# Mutating a helical minibinder against a bacterial inositol-phosphate phosphatase

The starting design is a 94-residue minibinder that rests its first two helices against a bacterial inositol-phosphate phosphatase.

Target sequence: MEESLLCTGFTHENEWMVEENLRHFQNFIRKARAVRRDGSAALDLCYVACRRYDGFWELGLHPWDTAAGYLILKEAGGRVTDFSGNEFKIQFEEILASNGIIHEEMMQVLLSSREIHA

Starting design: HRIYELLLILLSKNKFEKLVDEDKEAVYYAIYGFFSESGGDFDEVYEFFKKIVKKNDKEFVDEMFKILRKLTKDDEEPQKVLNKIIAKIIEESQ

The predicted pose of the binder on its target:
């Protein structure tokens, strides 16, 4: 993970999601080579699919934000899950995407900084 | 164009029937989200589905629309767009 380029974004629908993702962001920026914030989940997922990014995570996206990127990444042989490693469904509030190499390491970071609400 | 060709493949009889429901749902949301950025969401989504209707038999198309409507039931705007497309295609098939 030390040589990895990661990306994320923030939604403002729920304050607890912003607070949780700030904790994730803090942990990833200490471990990865870089963490970017482009403001487009579709672009970020495409960049993971073409290996320009190594991983992507976000909270609170809508199905239409993730669906095309999910399908492209899955076609490219990428791995897309929630933060716990369950196979991704577009109605999930959590998305974790990678080329598979760092997926488990990203999950460990996400689970370590996760705070359970409702 | 790459996502466009993938969506055409996934809405073919041999591929669509094999998709799990979550991926069937994802196909519609991908079409909805992709074409909305083109600035003509209803018309472009509608033209895409006309190609699907032309390439496939009526039995498959009817079942596909039934499944997609069921899977998008809880979403407000994407479901309204899908329903309008289905209604227009039915009207034009008379």
């Amino acid at each position: 993970m030390e040589e990895s380029l990661l990306c994320t974004g923030f939604t403002h629908e729920n304050e607890w999601m912003v607070e949780e993702n700030l904790r994730h962001f803090q942990n990833f920026i200490r471990k990865a080579r870089a963490v970017r914030r482009d403001g487009s989940a579709a672009l970020d997922l495409c960049y993971v699919a073409c290996r320009r990014y190594d991983g992507f995570w976000e909270l609170g996206l809508h199905p239409w934000d993730t669906a095309a990127g999910y399908l492209i990444l899955k076609e490219a042989g990428g791995r897309v899950t929630d933060f716990s490693g369950n196979e991704f469904k577009i109605q999930f509030e959590e998305i974790l995407a990678s080329n598979g190499i760092i997926h488990e390491e990203m999950m460990q970071v996400l689970l370590s900084s996760r705070e359970i609400h409702a | 164009h790459r996502i466009y060709e993938l969506l055409l493949i996934l809405l073919s009889k041999n591929k669509f029937e094999k998709l799990v429901d979550e991926d069937k749902e994802a196909v519609y949301y991908a079409i909805y989200g992709f074409f909305s950025e083109s600035g003509g969401d209803f018309d472009e989504v509608y033209e895409f589905f006309k190609k699907i209707v032309k390439k496939n038999d009526k039995e498959f198309v009817d079942e596909m629309f039934k499944i997609l409507r069921k899977l998008t039931k809880d979403d407000e705007e994407p479901q309204k767009v899908l329903n309008k497309i289905i209604a227009k295609i039915i009207e034009e098939s008379q």

All structures and binding outcomes here are computational estimates, and none has been measured.

On binder helix 1, Ile3, Leu6 and Leu10 cover a helical stretch of the target made of Ala68, Leu71, Ile72 and Glu75. On helix 2, Ala26 and Ala30 sit close against the same stretch, while Tyr29 and Tyr32 lean on the target's Trp64. Nearby, the binder's Glu22, Asp23 and Glu25 make polar contacts with the target's Lys89, Tyr70, Lys74 and Gln91. Each mutant is built on the best design so far, called the working design, and compared with it.

## L6V and A26L

The binder's Leu6 lies against the target's Leu71 and Glu75, and its Ala26 nestles among target residues Tyr70, Leu71 and Ile90. With L6V and A26L together, the mutant is a far poorer predicted binder.

No reliable bound arrangement emerges. Leucine may be too bulky for the alanine's space, or valine too short to replace Leu6, but the two effects cannot be separated.

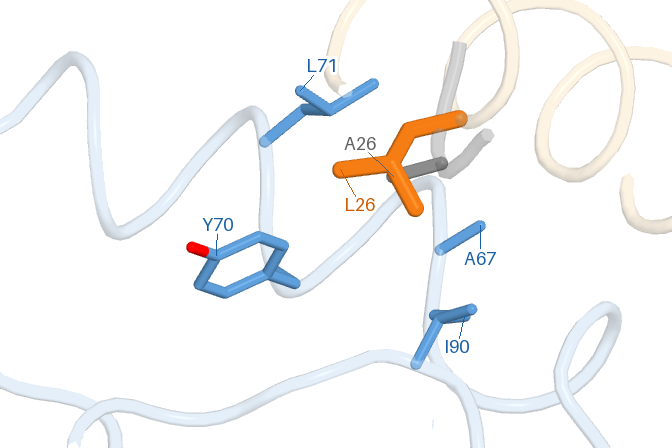
A26L beside target Ala67, Tyr70, Leu71 and Ile90, with the old side chain gray, the new one orange and target residues blue. The close-ups each come from a single predicted structure, whose polar contacts are dashed; the text counts only contacts that most of the models share.

## D23N

Binder Asp23 hydrogen-bonds to the target's Tyr70 and forms a salt bridge with its Lys74. D23N leaves predicted affinity about the same and is not kept.

Asparagine retains the hydrogen bond and touches target Leu71, though the salt bridge is gone, as is the one from binder Glu22. A charge at position 23 appears dispensable.

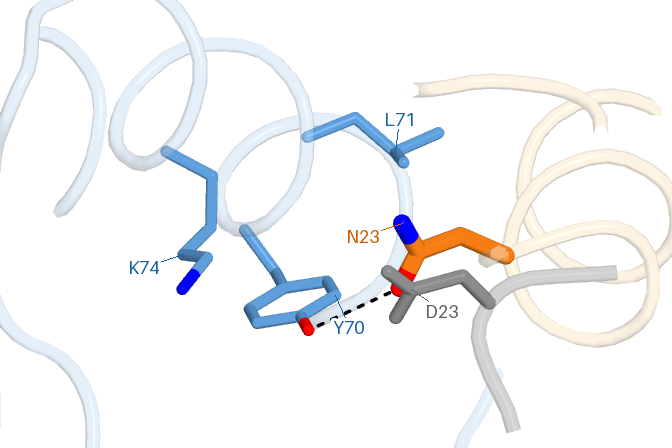
D23N with target Tyr70, Leu71 and Lys74.

## A30E

The methyl group of binder Ala30 rests on the target's Ala67 and Ala68. A30E is predicted to diminish binding sharply.

The mutant cannot be placed on the target with confidence. A long, charged side chain probably finds neither room nor a polar partner against these alanines.

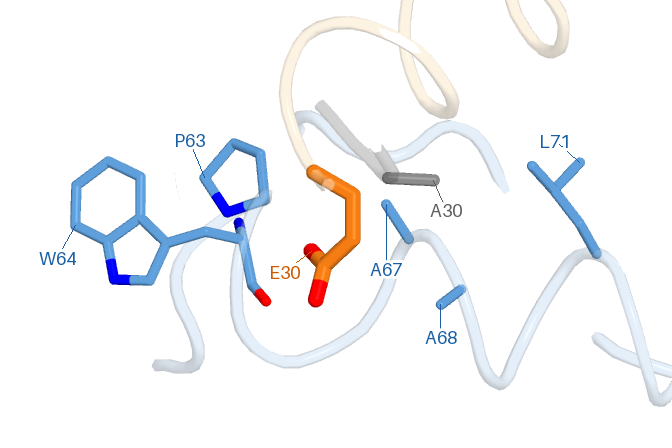
A30E with target Pro63, Trp64, Ala67, Ala68 and Leu71.

## V27G and A30G

This mutant strips the side chains from binder Val27, which grazes target Leu71, and from Ala30, over target Ala67 and Ala68. The modelled interface deteriorates severely, and the starting sequence remains the working design.

Again there is no trustworthy pose to inspect. Glycine offers little packing surface and favors a flexible backbone, so placing two a turn apart may loosen helix 2.

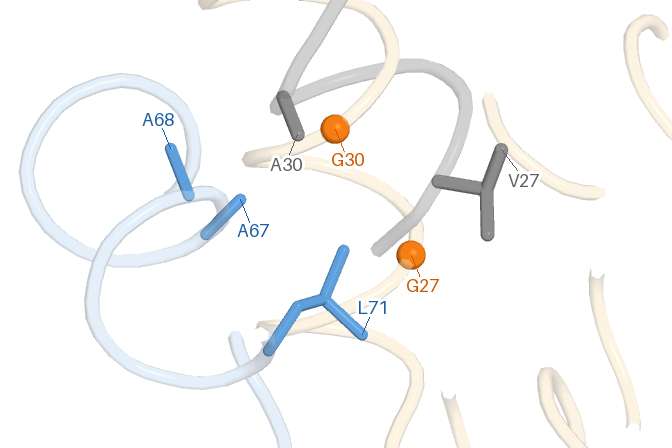
V27G and A30G laid onto the earlier design's pose, near target Ala67, Ala68 and Leu71.

## E25D

Binder Glu25 lies along the target's Ile90 and hydrogen-bonds to its Gln91. When E25D shortens it by one carbon, predicted affinity decreases.

Aspartate only brushes Ile90 and misses Gln91, and the salt bridge between binder Glu22 and target Lys89 disappears. These losses may matter in combination, or aspartate's weak tendency to form helices may be the cost.

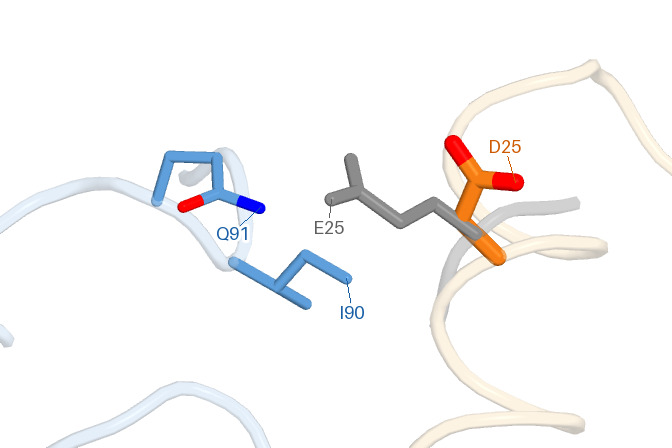
E25D with target Ile90 and Gln91.

## L10F

Leu10, on binder helix 1, contacts the target's Leu71. L10F is predicted to boost binding greatly, and this mutant becomes the working design.

Phenylalanine keeps Leu71 and extends to target Glu75, which also gains a hydrogen bond from binder Asn14. The broad ring probably covers the target helix more fully. Binder Glu22 loses its salt bridge here too, so that pairing seems inessential.

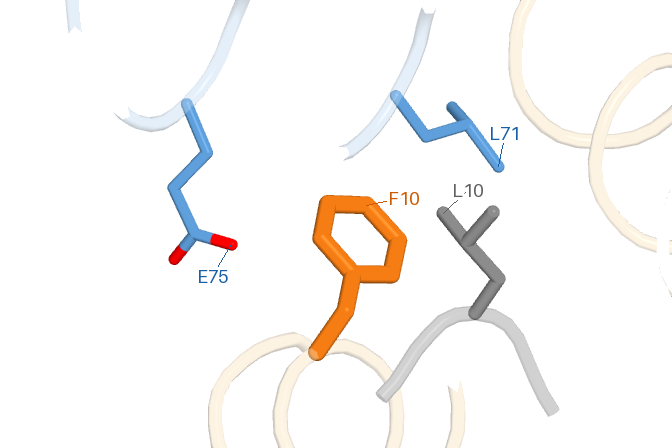
L10F with target Leu71 and Glu75, the old binder laid onto the new pose.

## A30G and S36R

Binder Ala30 sits on target Ala67 and Ala68, whereas Ser36, farther along helix 2, has no lasting contact. Combining A30G with S36R gives a better predicted binder, and both mutations join L10F in the working design.

Arg36 reaches the target's Trp64, plausibly a good match because arginine can lie flat on aromatic rings. Gly30 scarcely meets the target alanines, but binder Val27 now settles on target Leu71 and binder Leu6 on target Cys46. Other contacts fade, including the Asn14 hydrogen bond, which suggests a shift in seating. Neither mutation can be credited alone, although glycine at position 30 is evidently tolerated in this setting.

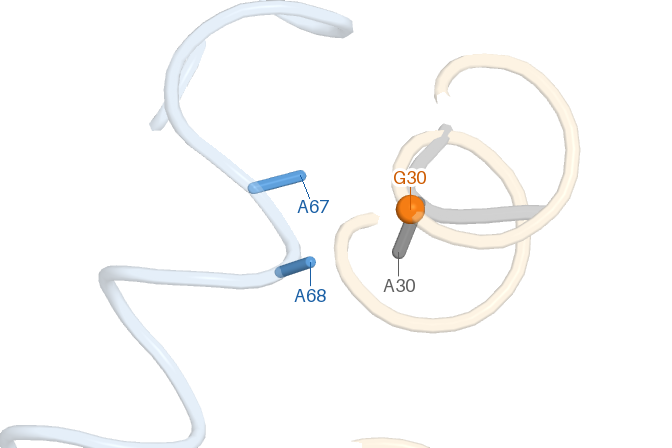
A30G with target Ala67 and Ala68.

## L7Q

Binder Leu7 makes only glancing contact with the target's Ala68, Leu71 and Ile72. With L7Q, predicted affinity decreases steeply.

Glutamine still skims Ala68 and Ile72, while binder Leu6 leaves target Cys46. A new salt bridge from binder Lys15 to target Glu75 does not compensate. The likely problem is a polar amide in nonpolar surroundings, where it would shed water without finding partners.

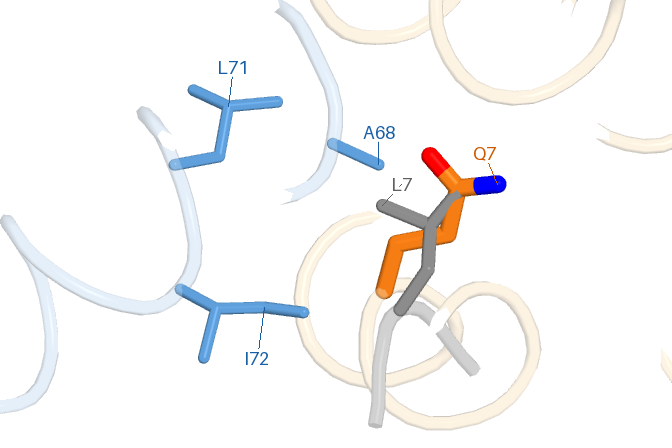
L7Q with target Ala68, Leu71 and Ile72.

## E22N

In the working design, Glu22 just reaches the target's Lys89. E22N makes no appreciable difference to predicted binding and is set aside.

Asparagine rests against Lys89 and hydrogen-bonds to target Tyr70 and to the backbone of target Phe88 and Ile90. Such bonds may merely replace ones made with water, so a busier interface need not be a better one.

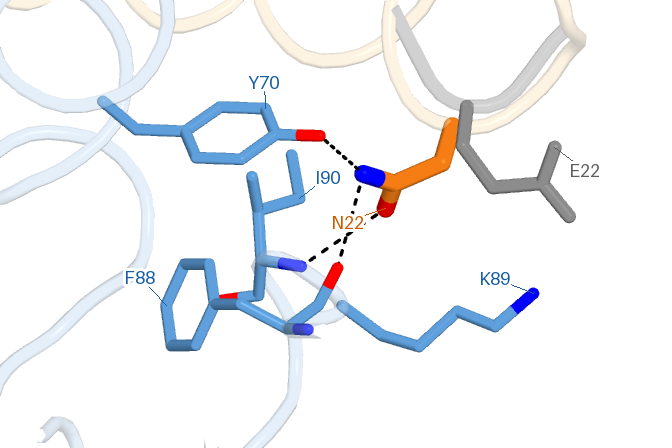
E22N with target Tyr70, Phe88, Lys89 and Ile90.

## V27G and R36K

Binder Val27 now presses on target Leu71, and binder Arg36 on target Trp64. Under V27G and R36K, the modelled interface deteriorates greatly.

Lysine still contacts Trp64, but glycine hardly reaches Leu71, and binder Asp23 loses its hydrogen bond to target Tyr70. Both mutants containing V27G fare badly, which points to the valine as a support for the interface or the helix, though neither isolates it.

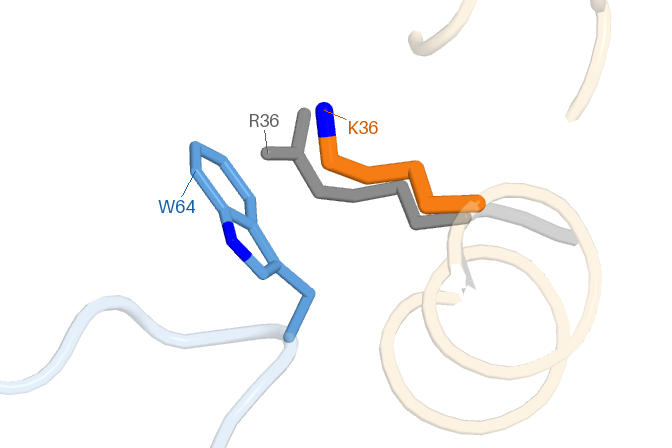
R36K with target Trp64.

## E17D

Glu17 lies in a binder loop and has no persistent contact with the target. The E17D mutant is about as good a predicted binder as the working design, which stays unchanged.

Aspartate makes no contact either. A neutral result is reasonable for a mutation that preserves charge away from the interface.

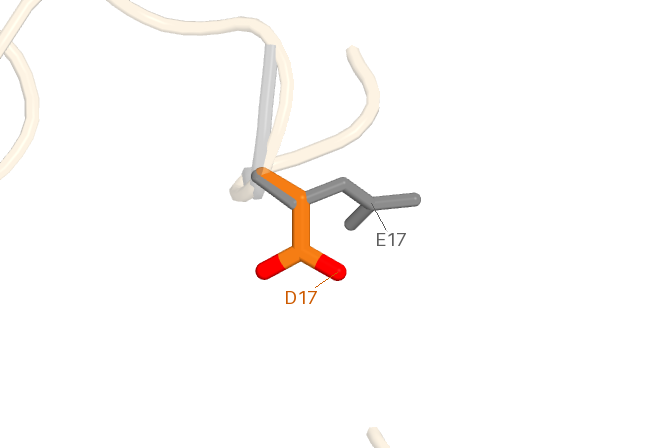
E17D, with no target residue near enough to draw.

## L7Q and K70D

Here L7Q, at the leucine that skims target Ala68, Leu71 and Ile72, is paired with K70D on binder helix 4, where Lys70 does not engage the target. Predicted affinity falls by a wide margin.

Gln7 rests on Ala68 and Asp70 stays out of contact. Binder Phe10 loses target Glu75, and binder Tyr29 loses target Trp64. Since L7Q alone causes a large drop, it could account for this one, leaving the effect of K70D unknown.

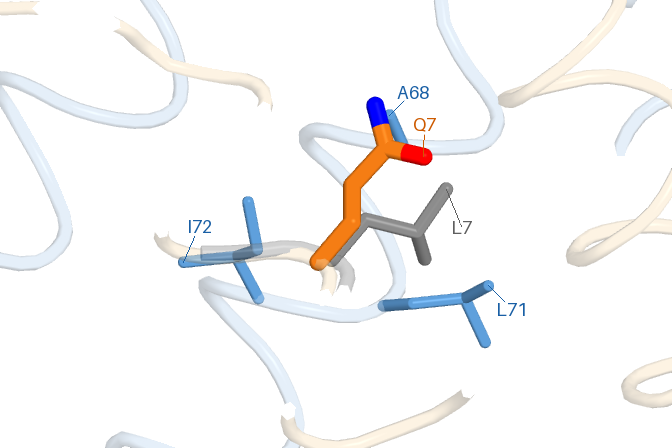
L7Q in the double mutant, with target Ala68, Leu71 and Ile72.

## Y28G

Tyr28 is on binder helix 2 but makes no stable contact with the target. Y28G yields a poorer predicted binder.

Glycine touches nothing on the target either, though the hydrogen bond from binder Asp23 to target Tyr70 is lost. The effect is presumably indirect, through a less stable helix or weaker packing within the binder.

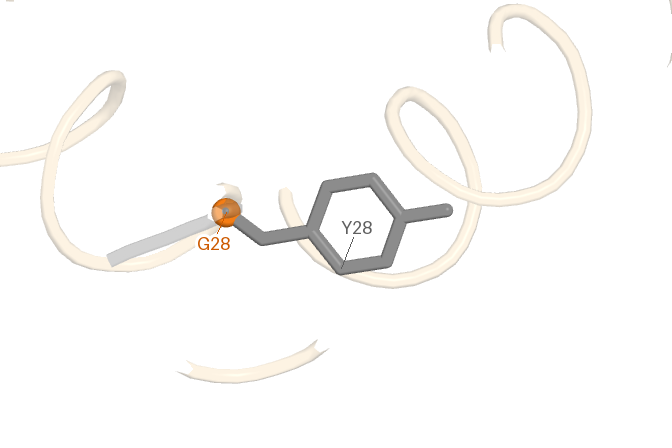
Y28G, with no target residue close enough to show.

## I3V and D23Y

Binder Ile3 now sits among the target's Ala42, Leu43 and Cys46, while binder Asp23 bonds to target Tyr70 and Lys74 and touches Leu71. With I3V and D23Y, predicted affinity holds roughly level, and neither is adopted.

Valine keeps Ala42 and Cys46 but not Leu43. Tyrosine spreads over Tyr70, Leu71 and Lys74, perhaps making up in packing for the lost polar bonds. Opposing effects of the two mutations could also cancel.

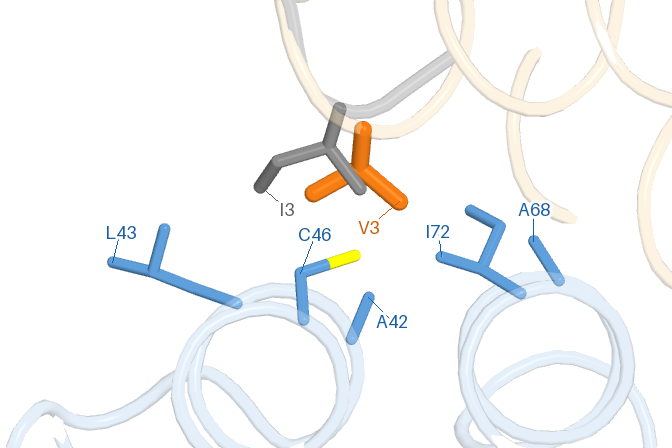
I3V with target Ala42, Leu43, Cys46, Ala68 and Ile72.

## E25F

E25F puts an aromatic ring where binder Glu25 contacts the target's Ile90 and Gln91. The modelled interface is about as good as before, and the working design keeps glutamate.

Phenylalanine only grazes Ile90 and cannot make the Gln91 hydrogen bond, but binder Glu22 now engages target Lys89 and the Ile90 backbone. Losing Gln91 therefore seems insufficient to explain E25D. Compensation by a neighbor, or phenylalanine's better fit to a helix, may make the difference.

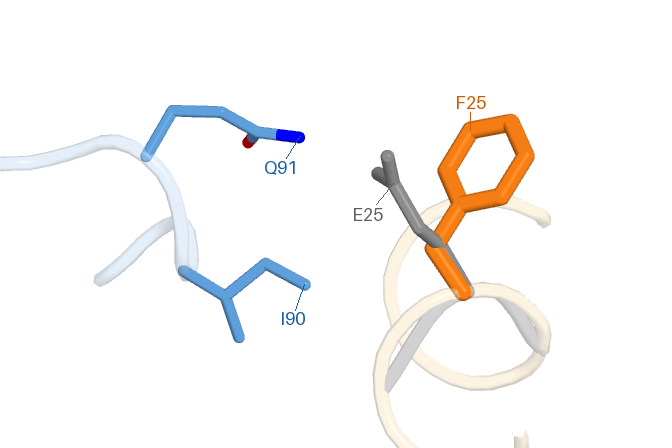
E25F with target Ile90 and Gln91.

## Y4I

In the working design, Tyr4 leans on the target's Ala68. Y4I is predicted to diminish binding and is not carried forward.

Isoleucine has no steady hold on the target. Binder Leu6 and Leu7 take up Ala68, while binder Ile3 loses target Ala42, Leu43 and Cys46. The tyrosine may help position the start of helix 1 so that Ile3 can reach that patch.

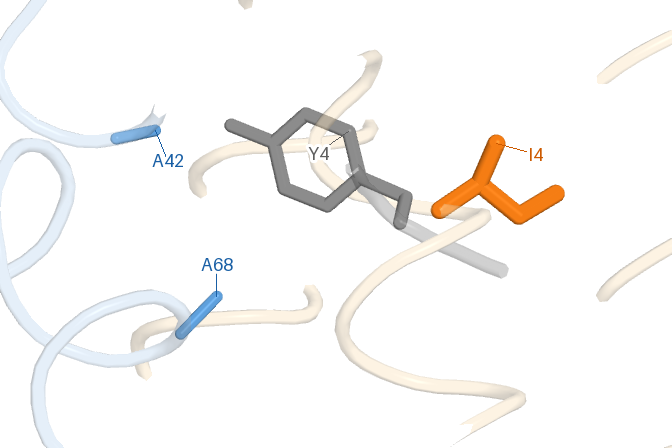
Y4I with target Ala42 and Ala68.

## The design with L10F, A30G and S36R

The best design overall carries L10F, A30G and S36R. It is a far better predicted binder than the starting design, and its interface is modelled with confidence.

Final design: HRIYELLLIFLSKNKFEKLVDEDKEAVYYGIYGFFRESGGDFDEVYEFFKKIVKKNDKEFVDEMFKILRKLTKDDEEPQKVLNKIIAKIIEESQ

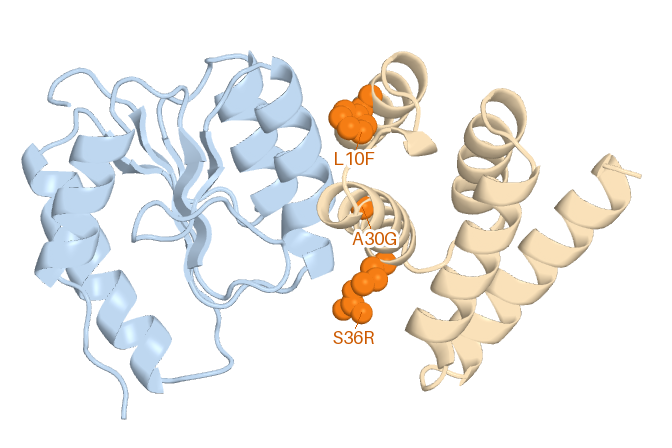
The whole final complex, with the target pale blue, the binder pale orange and side chains that differ from the start as orange spheres.

## What this target wants from a binder

The predictions favor nonpolar coverage of the target helix around Leu71. Phenylalanine at binder position 10 gives the clearest gain, alongside leucine at 7 and probably valine at 27. Tyrosine is preferred to isoleucine at 4, and aliphatic side chains at 3 and 6 reach the area around target Cys46. The target's Trp64 is met by binder Tyr29, Tyr32 and Arg36, although those tyrosines are never varied and the arginine's benefit is seen only together with Gly30.

Binder positions 26 and 30 appear to need small side chains. Positions 22, 23 and 25 are more permissive, and extra hydrogen bonds from position 22 bring no predicted gain. The predictions disfavor glutamate at 30, glutamine at 7, aspartate at 25, and glycine at 28 and probably 27, so even residues that scarcely meet the target deserve care.